# Side-chain replacements in a minibinder against a GntR family regulator

The target was a GntR family regulatory protein from Actinomycetes, or possibly one domain of it.

Target sequence: MVDEMSPVAFYVQLADLLAKQIEEEKLKPRQPVPSESQLQQQYGVSRGTVRAAIRLLRERGLVVTFTGRGTYVADRK

Starting binder sequence: SGALANRLLEAFDDLPDEDSDFVDELLRRLHRIGEDVTPRQIRDTFRELARELPISAAFARRFDRWIRAEIAAAQ

A model of the two together, with the target as the first chain:
Amino acid sequence: MVDEMSPVAFYVQLADLLAKQIEEEKLKPRQPVPSESQLQQQYGVSRGTVRAAIRLLRERGLVVTFTGRGTYVADRK
Amino acid sequence: SGALANRLLEAFDDLPDEDSDFVDELLRRLHRIGEDVTPRQIRDTFRELARELPISAAFARRFDRWIRAEIAAAQ
């Protein structure tokens, strides 16, 4: 669902799509974010793109990563 | 442009965490430059950042080869 014709990089597009799902509570607070592998399959993008998108969401405070436990939607915003 | 960032992330999708952290900061700096980022601008930004953050020799060699090809293709 990234737009290959857009001038916007895929990792920015993916971050914005996930941010919208978090805002709309389709991904609920404290819910695990889909794995890197699941996101690659769902969106047809490289692992590097998925990692960059997740890091952008982390910088925005929308997700939190717990070493050894995964990445989760942040509890409040 | 977004196409160049996409090619960068596709070319370097197997980096260890510390080299991946470097690429994340590189992308942040390139995003602040904004529209019409050229391969030469990416190379120059990479060099500036490499003075601030460590990277592996293997990554540096791969990046040099990749960016030279991108610059040549843009001429």
């Amino acid at each position: 669902m990234v737009d290959e014709m857009s001038p916007v990089a895929f990792y920015v597009q993916l971050a914005d799509l996930l941010a919208k799902q978090i805002e709309e509570e389709k991904l609920k607070p404290r819910q695990p974010v889909p794995s890197e592998s699941q996101l690659q399959q769902q969106y047809g993008v490289s692992r590097g793109t998925v990692r960059a998108a997740i890091r952008l969401l982390r910088e925005r405070g929308l997700v939190v990563t717990f070493t050894g436990r995964g990445t989760y939607v942040a509890d409040r915003k | 442009s977004g196409a160049l960032a996409n090619r960068l992330l596709e070319a370097f999708d197997d980096l260890p965490d510390e080299d991946s952290d470097f690429v994340d900061e590189l992308l942040r700096r390139l995003h602040r430059i904004g529209e019409d980022v050229t391969p030469r601008q990416i190379r120059d930004t990479f060099r500036e950042l490499a003075r601030e953050l460590p990277i592996s020799a293997a990554f540096a060699r791969r990046f040099d080869r990749w960016i030279r090809a991108e610059i040549a293709a843009a001429q």

All structures and outcomes described here are predictions from a structural model, plausible but untested by experiment.

1. The first trial applied L9H+D17E+S20D to the starting binder. Its Leu9, in the first helix, lay against target Tyr11, Gly48 and Ala52. In its second helix, Asp17 formed a salt bridge with target Arg51, and Ser20 grazed target Arg51 and Arg55. The variant ranked far lower, so the starting sequence remained the working design. The model could not place the variant reliably on the target. A polar ring may have suited the leucine's largely nonpolar surroundings poorly, but the effects of the three replacements could not be separated.

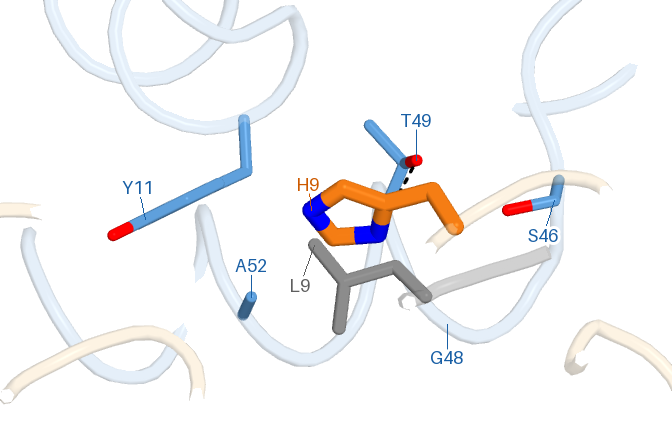
L9H is shown with the old side chain in gray, the new one in orange, and target Tyr11, Ser46, Gly48, Thr49 and Ala52 in blue. Each close-up shows one of several predicted models, with close polar atoms joined by dashes; some don't hold up in repeat predictions, and the text doesn't count them.

2. R28V replaced a second-helix arginine that rested against target Glu59 and formed a salt bridge with it. The result was a far better predicted binder and became the working design. Val28 packed against target Arg55, Leu56 and Glu59. Nearby, binder Asp24 gained contact with target Arg51, binder Glu25 paired with target Arg55, and binder Leu27 gained a backbone hydrogen bond to target Tyr11. A compact, nonpolar side chain probably fitted against the target leucine and the carbon stems of its charged neighbors, and removing a positive charge near target Arg55 may also have helped the helix settle.

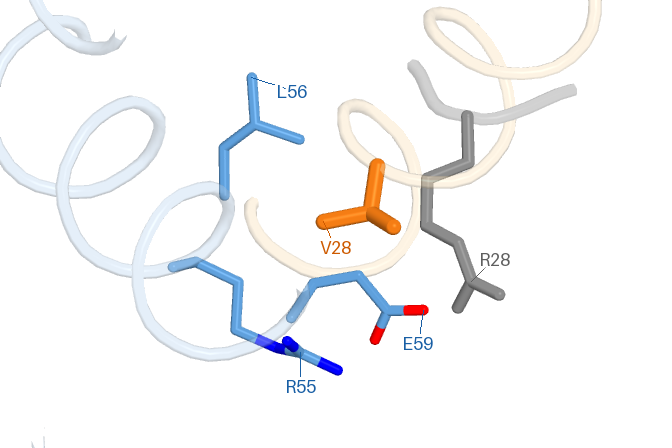
R28V is shown with target Arg55, Leu56 and Glu59.

3. N6W changed a first-helix asparagine that lay against target Phe10 and hydrogen-bonded to its backbone. The calculation strongly disfavored the replacement and gave no dependable bound arrangement. Tryptophan probably could not reproduce the hydrogen bond of the small amide, and its bulk may have been hard to accommodate so near the target's main chain.

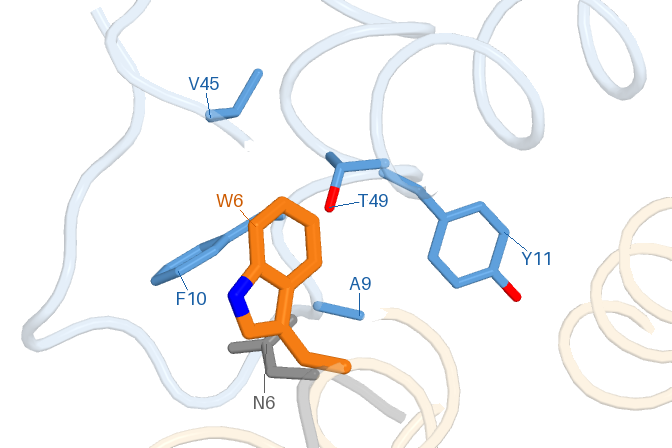
N6W is overlaid on the earlier design's pose, beside target Ala9, Phe10, Tyr11, Val45 and Thr49.

4. D21E+D24E+L27H altered the binder's second helix. Asp21 and Asp24 had formed salt bridges with target Arg51, and Asp24 also lay against target Arg51 and Arg55. Binder Leu27 had touched target Tyr11 and Ala52, with a backbone hydrogen bond to the tyrosine. This combination underperformed badly in silico, and its position on the target was uncertain. Loss of the leucine's nonpolar packing was a plausible cause, although the longer acidic side chains could have contributed.

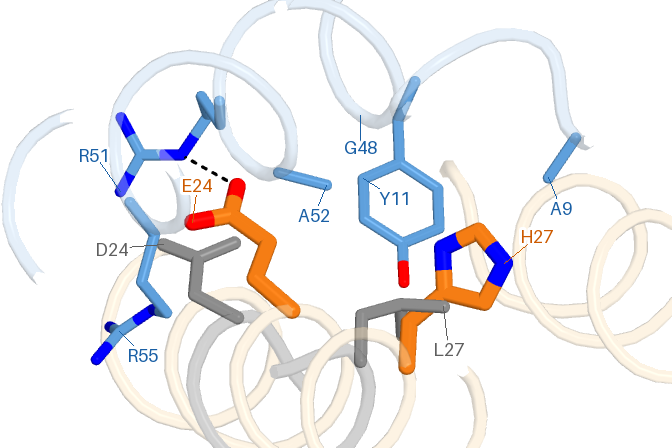
D24E and L27H are shown with target Ala9, Tyr11, Gly48, Arg51, Ala52 and Arg55.

5. L9Q put glutamine in place of the leucine that, in the working design, contacted target Tyr11, Gly48, Thr49 and Ala52. The replacement was predicted to be severely damaging, and no trustworthy complex emerged. An amide gives up favorable interactions with water when it is buried, and this patch probably offered too little hydrogen bonding in return.

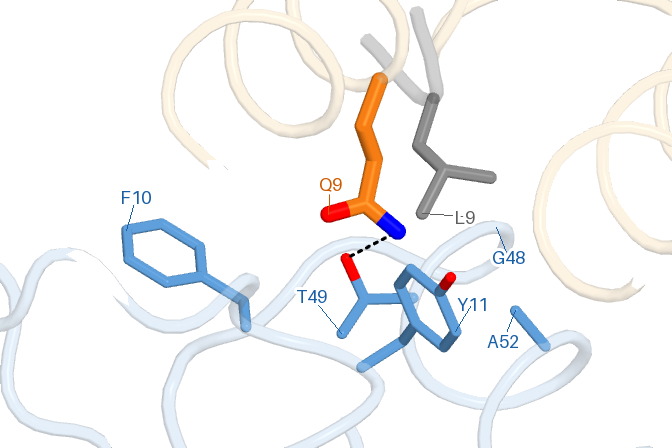
L9Q appears beside target Phe10, Tyr11, Gly48, Thr49 and Ala52.

6. L27K exchanged the second-helix leucine lying against target Tyr11 and Ala52 for lysine. The variant ranked far below the working design, with no well-defined binding position. The likely explanation was that a charged group had entered a nonpolar contact, on a target face already rich in positive arginines.

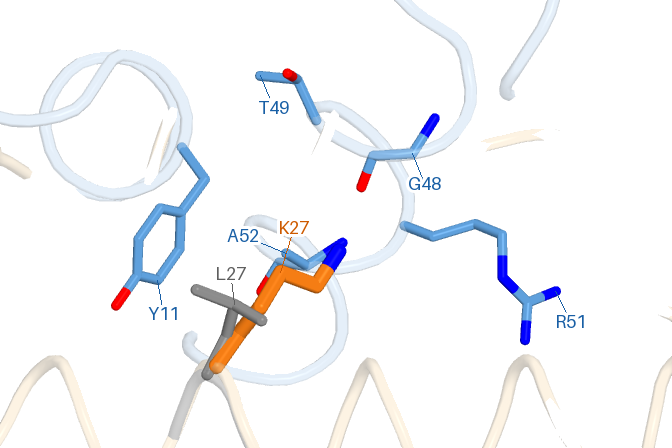
L27K is superimposed on the earlier design's pose, with target Tyr11, Gly48, Thr49, Arg51 and Ala52.

7. N6F replaced the binder asparagine that touched target Phe10 and bonded to its backbone. It gave a much poorer predicted binder, which the model could not dock with confidence. Aromatic rings often pack well together, but a phenylalanine side chain cannot supply the amide's hydrogen bond. Together with N6W, this suggested that the site needed that bond, a small side chain, or both.

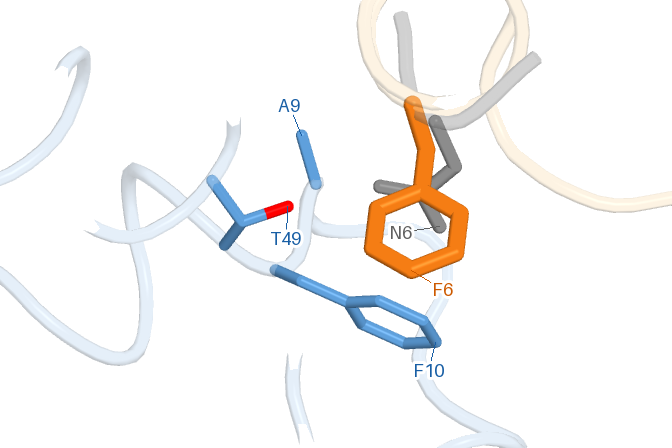
N6F is laid onto the earlier design's pose, near target Ala9, Phe10 and Thr49.

8. S1D+L9F+D21L involved the binder's N-terminal loop and its first two helices. Ser1 had only brushed target Pro7, Leu9 had sat against target Tyr11, Gly48, Thr49 and Ala52, and Asp21 had paired with target Arg51. The set was heavily disfavored by the calculation, and no reliable contacts could be assigned. Crowding by the phenylalanine ring and loss of the salt bridge were both possible causes, but neither was tested alone.

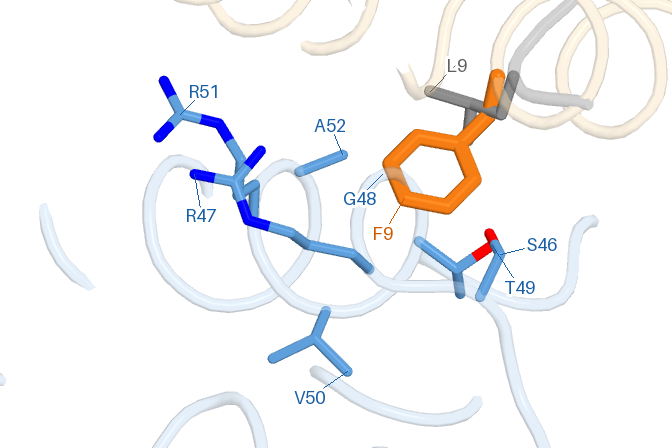
L9F is overlaid on the earlier design's pose, alongside the target segment from Ser46 to Ala52.

9. D24Y replaced the second-helix aspartate that lay against target Arg51 and Arg55 and formed a salt bridge with the former. The change was predicted to be tolerated, ranking about level with the working design, and was not carried forward. Tyr24 spread across target Gly48, Arg51, Ala52 and Arg55. The aspartate's salt bridge disappeared, as did the pairing of binder Asp21 with target Arg51 and the contact of binder Leu27 with target Ala52. Broader packing apparently offset these losses.

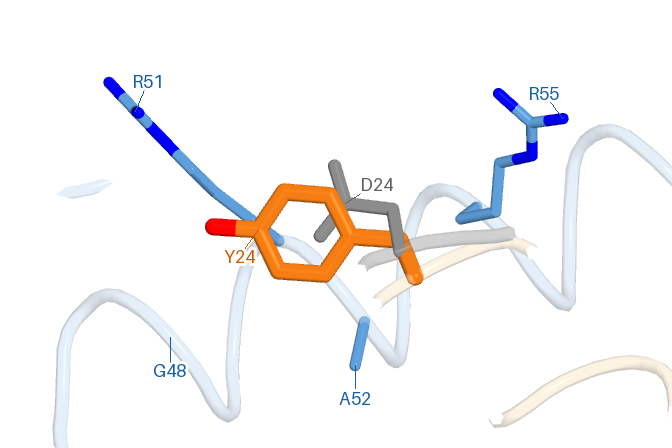
D24Y is shown with target Gly48, Arg51, Ala52 and Arg55.

10. S20T+E25D+L27F fell within the binder's second helix. Ser20 had made marginal contact with target Arg47 and Arg51, Glu25 had paired with target Arg55, and Leu27 had rested on target Tyr11 and Ala52. The variant ranked far lower. Thr20 touched target Arg51, Asp25 kept the salt bridge, and Phe27 kept the leucine's packing partners but lost its backbone hydrogen bond. Binder Asp13 gained contact with target Arg47, and binder His31 left target Val12 and hydrogen-bonded to target Tyr11. Binder Asp24 and Val28 lost packing against target Arg51 and Glu59, respectively. The larger ring may have shifted the helix, although no single replacement could be blamed.

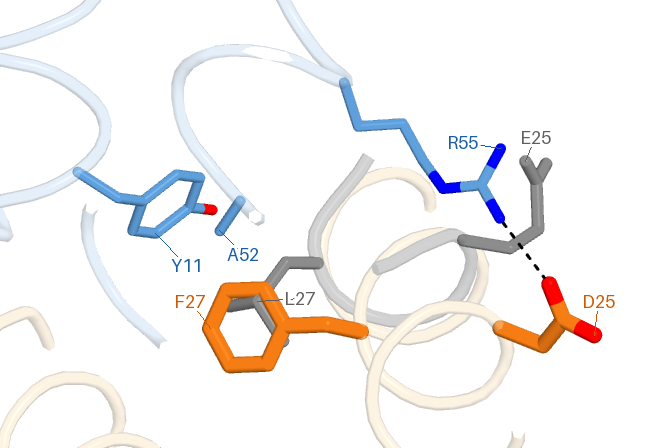
L27F and E25D appear with target Tyr11, Ala52 and Arg55.

11. L9V shortened the first-helix side chain that contacted target Tyr11, Gly48, Thr49 and Ala52. This variant outperformed the working design in silico and took its place. Val9 packed against target Gly48 alone, so the contacts did not by themselves explain the gain. Because glycine has no side chain, another helix can approach it closely, and valine may have allowed that approach while keeping the site nonpolar. This reading also fitted the variants carrying the larger or more polar histidine, glutamine and phenylalanine.

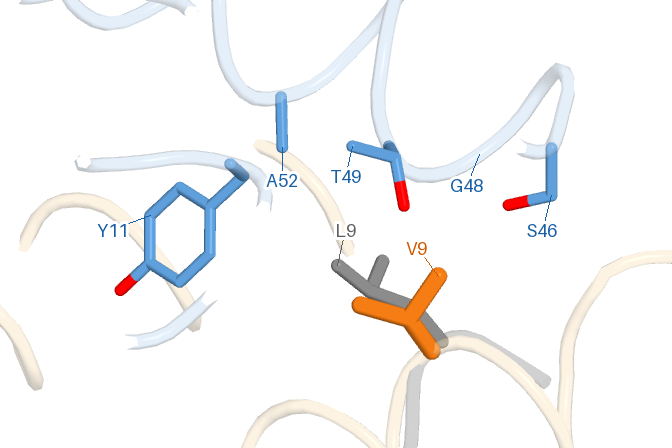
L9V is shown with target Tyr11, Ser46, Gly48, Thr49 and Ala52.

12. In S1T+A5Q+D17E, the binder residues replaced were Ser1, which skimmed target Pro7, Ala5, which scarcely reached target Ala9 and Tyr11, and Asp17, which by then paired with target Arg47. The calculation favored the combination, and it became the working design. Thr1 packed against target Pro7, Gln5 lay against target Tyr11, and Glu17 formed salt bridges with target Arg47 and Arg51. Each larger side chain seemed to close a gap, but their individual contributions were unknown. D17E had also been present in trial 1, a reminder that a combination's outcome need not describe each of its parts.

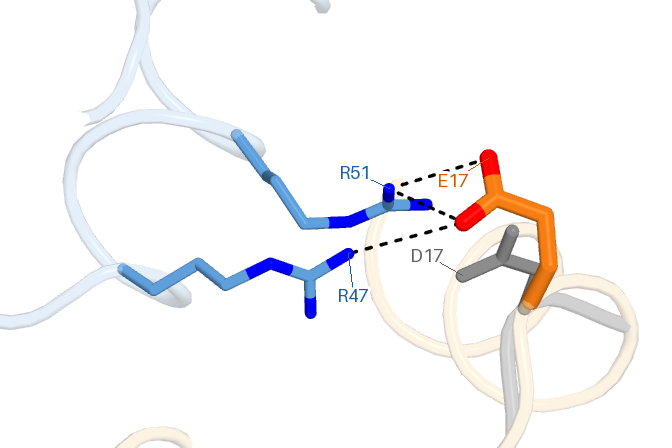
D17E appears beside target Arg47 and Arg51.

13. N6M+E17Q+L27D replaced the binder asparagine bonded to the backbone of target Phe10, the glutamate paired with target Arg47 and Arg51, and the leucine against target Tyr11 and Ala52. The outcome was a far poorer predicted binder with no credible placement. Any of the changes could have been responsible: methionine lacked the amide, glutamine lacked the charge, and aspartate brought a charge into a nonpolar contact.

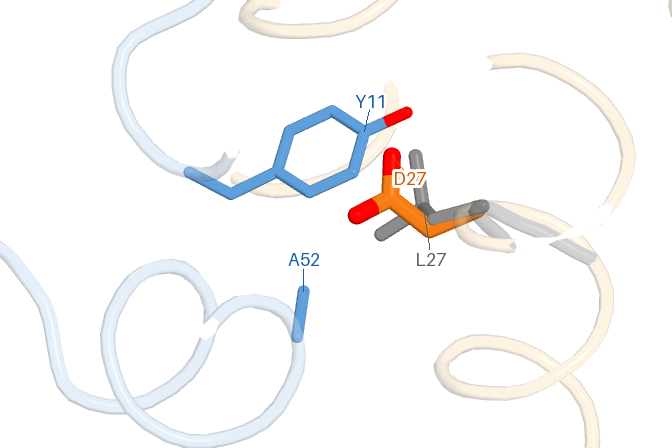
L27D is superimposed on the earlier design's pose, with target Tyr11 and Ala52.

14. D24E added a methylene group to the binder aspartate that touched target Arg51 and Arg55 and paired with Arg51. It ranked lower than the working design. Glu24 nevertheless kept those contacts and added a salt bridge with target Arg55, so the contacts did not account for the decline. One possibility was that holding the more flexible side chain in place cost more than the added pairing returned.

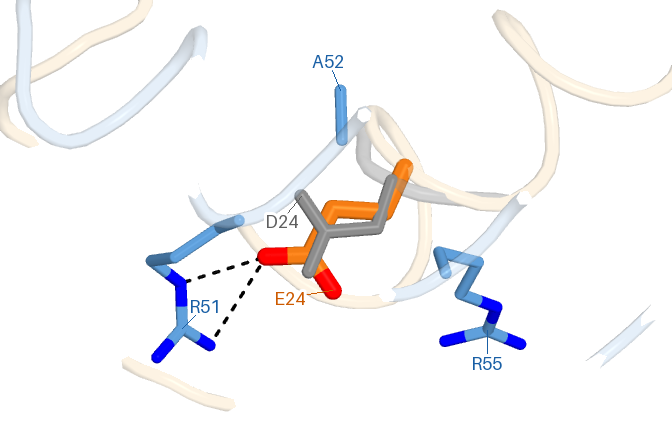
D24E is shown with target Arg51, Ala52 and Arg55.

15. V28K placed lysine where the binder's valine had packed against target Arg55, Leu56 and Glu59. This was predicted to be highly damaging, and the bound arrangement was left unresolved. Lysine could in principle have paired with target Glu59, as the original arginine had. That both ranked far below valine suggested that compact nonpolar packing mattered more here than a salt bridge.

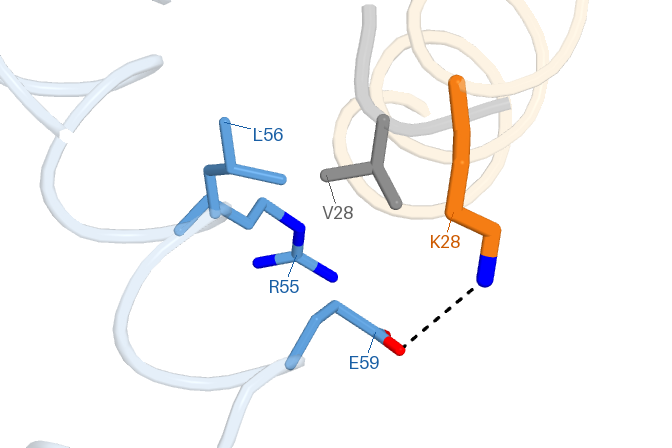
V28K appears with target Arg55, Leu56 and Glu59.

16. G2A+D21E+E25A changed the binder's loop glycine, whose backbone hydrogen-bonded to that of target Pro7, and the acidic residues paired with target Arg51 and Arg55. The variant underperformed by a wide margin in silico. Ala2 touched target Pro7 and Val8 without the hydrogen bond, and binder Thr1 lost its packing against that proline. Glu21 and Ala25 made only glancing contacts and no salt bridges. Binder Gln5 gained contact with target Ala9 and a hydrogen bond to target Tyr11, but the combined losses probably outweighed these additions.

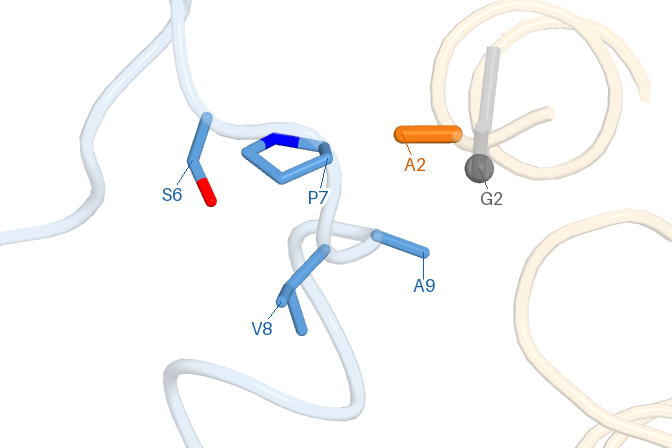
G2A is shown with target Ser6, Pro7, Val8 and Ala9.

17. D24E+E25L+R32E altered second-helix residues that had formed salt bridges with target Arg51, Arg55 and Glu59, respectively. The calculation disfavored this set. Glu24 paired with both target arginines, Leu25 lay against target Arg55, and Glu32 made no persistent contact. Binder Leu27 also lost touch with target Ala52. The reversed charge at position 32 may have been repelled by target Glu59, but D24E alone had already lowered the ranking, leaving the cost of the other replacements uncertain.

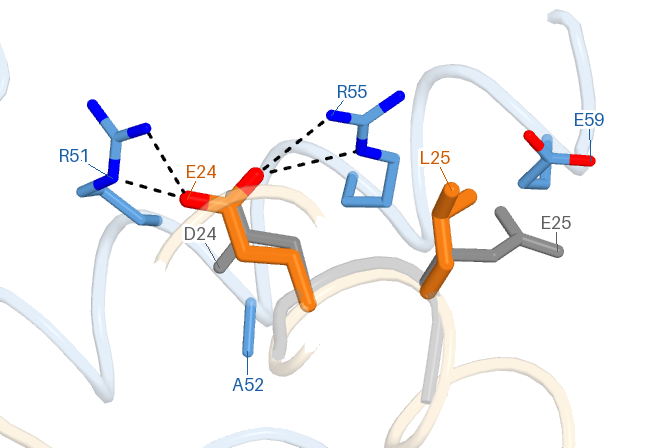
D24E and E25L appear with target Arg51, Ala52, Arg55 and Glu59.

18. S20Q lengthened a second-helix serine that lay just within reach of target Arg47 and Arg51. The ranking was essentially unchanged, and the working design kept its serine. Gln20 packed against target Arg51, but a neutral contact probably added little at an arginine already engaged by binder Glu17, Asp21 and Asp24.

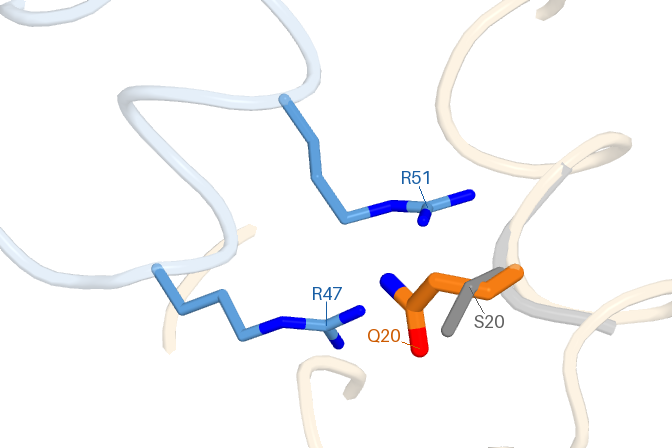
S20Q is shown beside target Arg47 and Arg51.

19. Q5A+D24E+L27H replaced the binder glutamine resting on target Tyr11, the aspartate against target Arg51 and Arg55, and the leucine touching target Tyr11 and Ala52. The variant ranked far lower, and the model found no convincing way to seat it. The decline exceeded that of D24E alone, which suggested a further cost from disturbing the packing around target Tyr11 at binder position 5, position 27 or both.

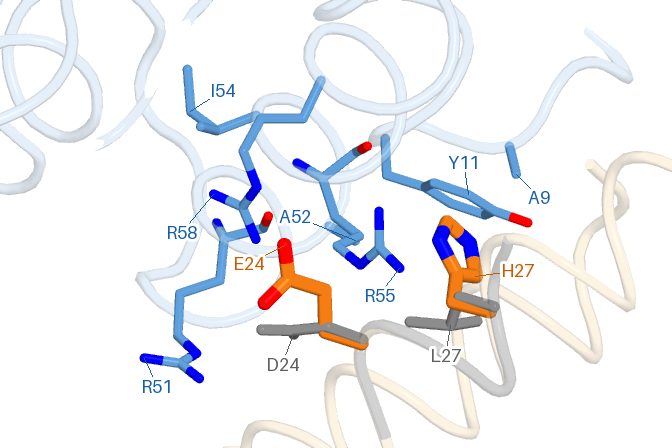
D24E and L27H are laid onto the earlier design's pose, with target residues including Tyr11, Arg51, Ala52 and Arg55.

The best design overall was the working design from trial 12, which carried S1T+A5Q+L9V+D17E+R28V. It ranked far higher than the starting binder, and its interface was predicted with confidence.

Final binder sequence: TGALQNRLVEAFDDLPEEDSDFVDELLVRLHRIGEDVTPRQIRDTFRELARELPISAAFARRFDRWIRAEIAAAQ

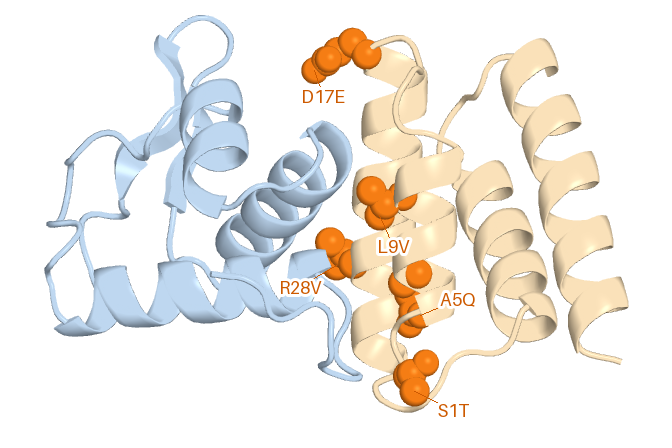
The whole final complex is shown with the target in pale blue, the binder in pale orange, and the side chains that differ from the start as orange spheres.

Against this target, the predictions favored aliphatic side chains of modest size at the center of the interface: binder Val9 against target Gly48, binder Leu27 against target Tyr11 and Ala52, and binder Val28 against target Arg55, Leu56 and Glu59. Binder His31 extended this packing to target Val12 and Leu56. Near the binder's N terminus, Gly2 and Asn6 hydrogen-bonded to the target backbone at Pro7 and Phe10, while binder Thr1 and Gln5 lay against target Pro7 and Tyr11.

Around that center, the favored design matched the target's charges. Binder Glu17, Asp21, Asp24 and Glu25 faced target Arg47, Arg51 and Arg55, binder Arg32 paired with target Glu59, and binder Asp13 bonded to the backbone of target Gly48. There was some latitude at binder positions 20 and 24, which tolerated glutamine and tyrosine, respectively.

The predictions argued against aromatic rings at binder position 6, glutamine at 9, glutamate at 24, lysine at 27 and long positive side chains at 28. Rings at 9 or 27, aspartate at 27 and alanine at 2 were also suspect, though seen only in combinations. In general, the calculation favored a close nonpolar fit with the backbone hydrogen bonds intact, and an added contact or salt bridge did not by itself make a better predicted binder.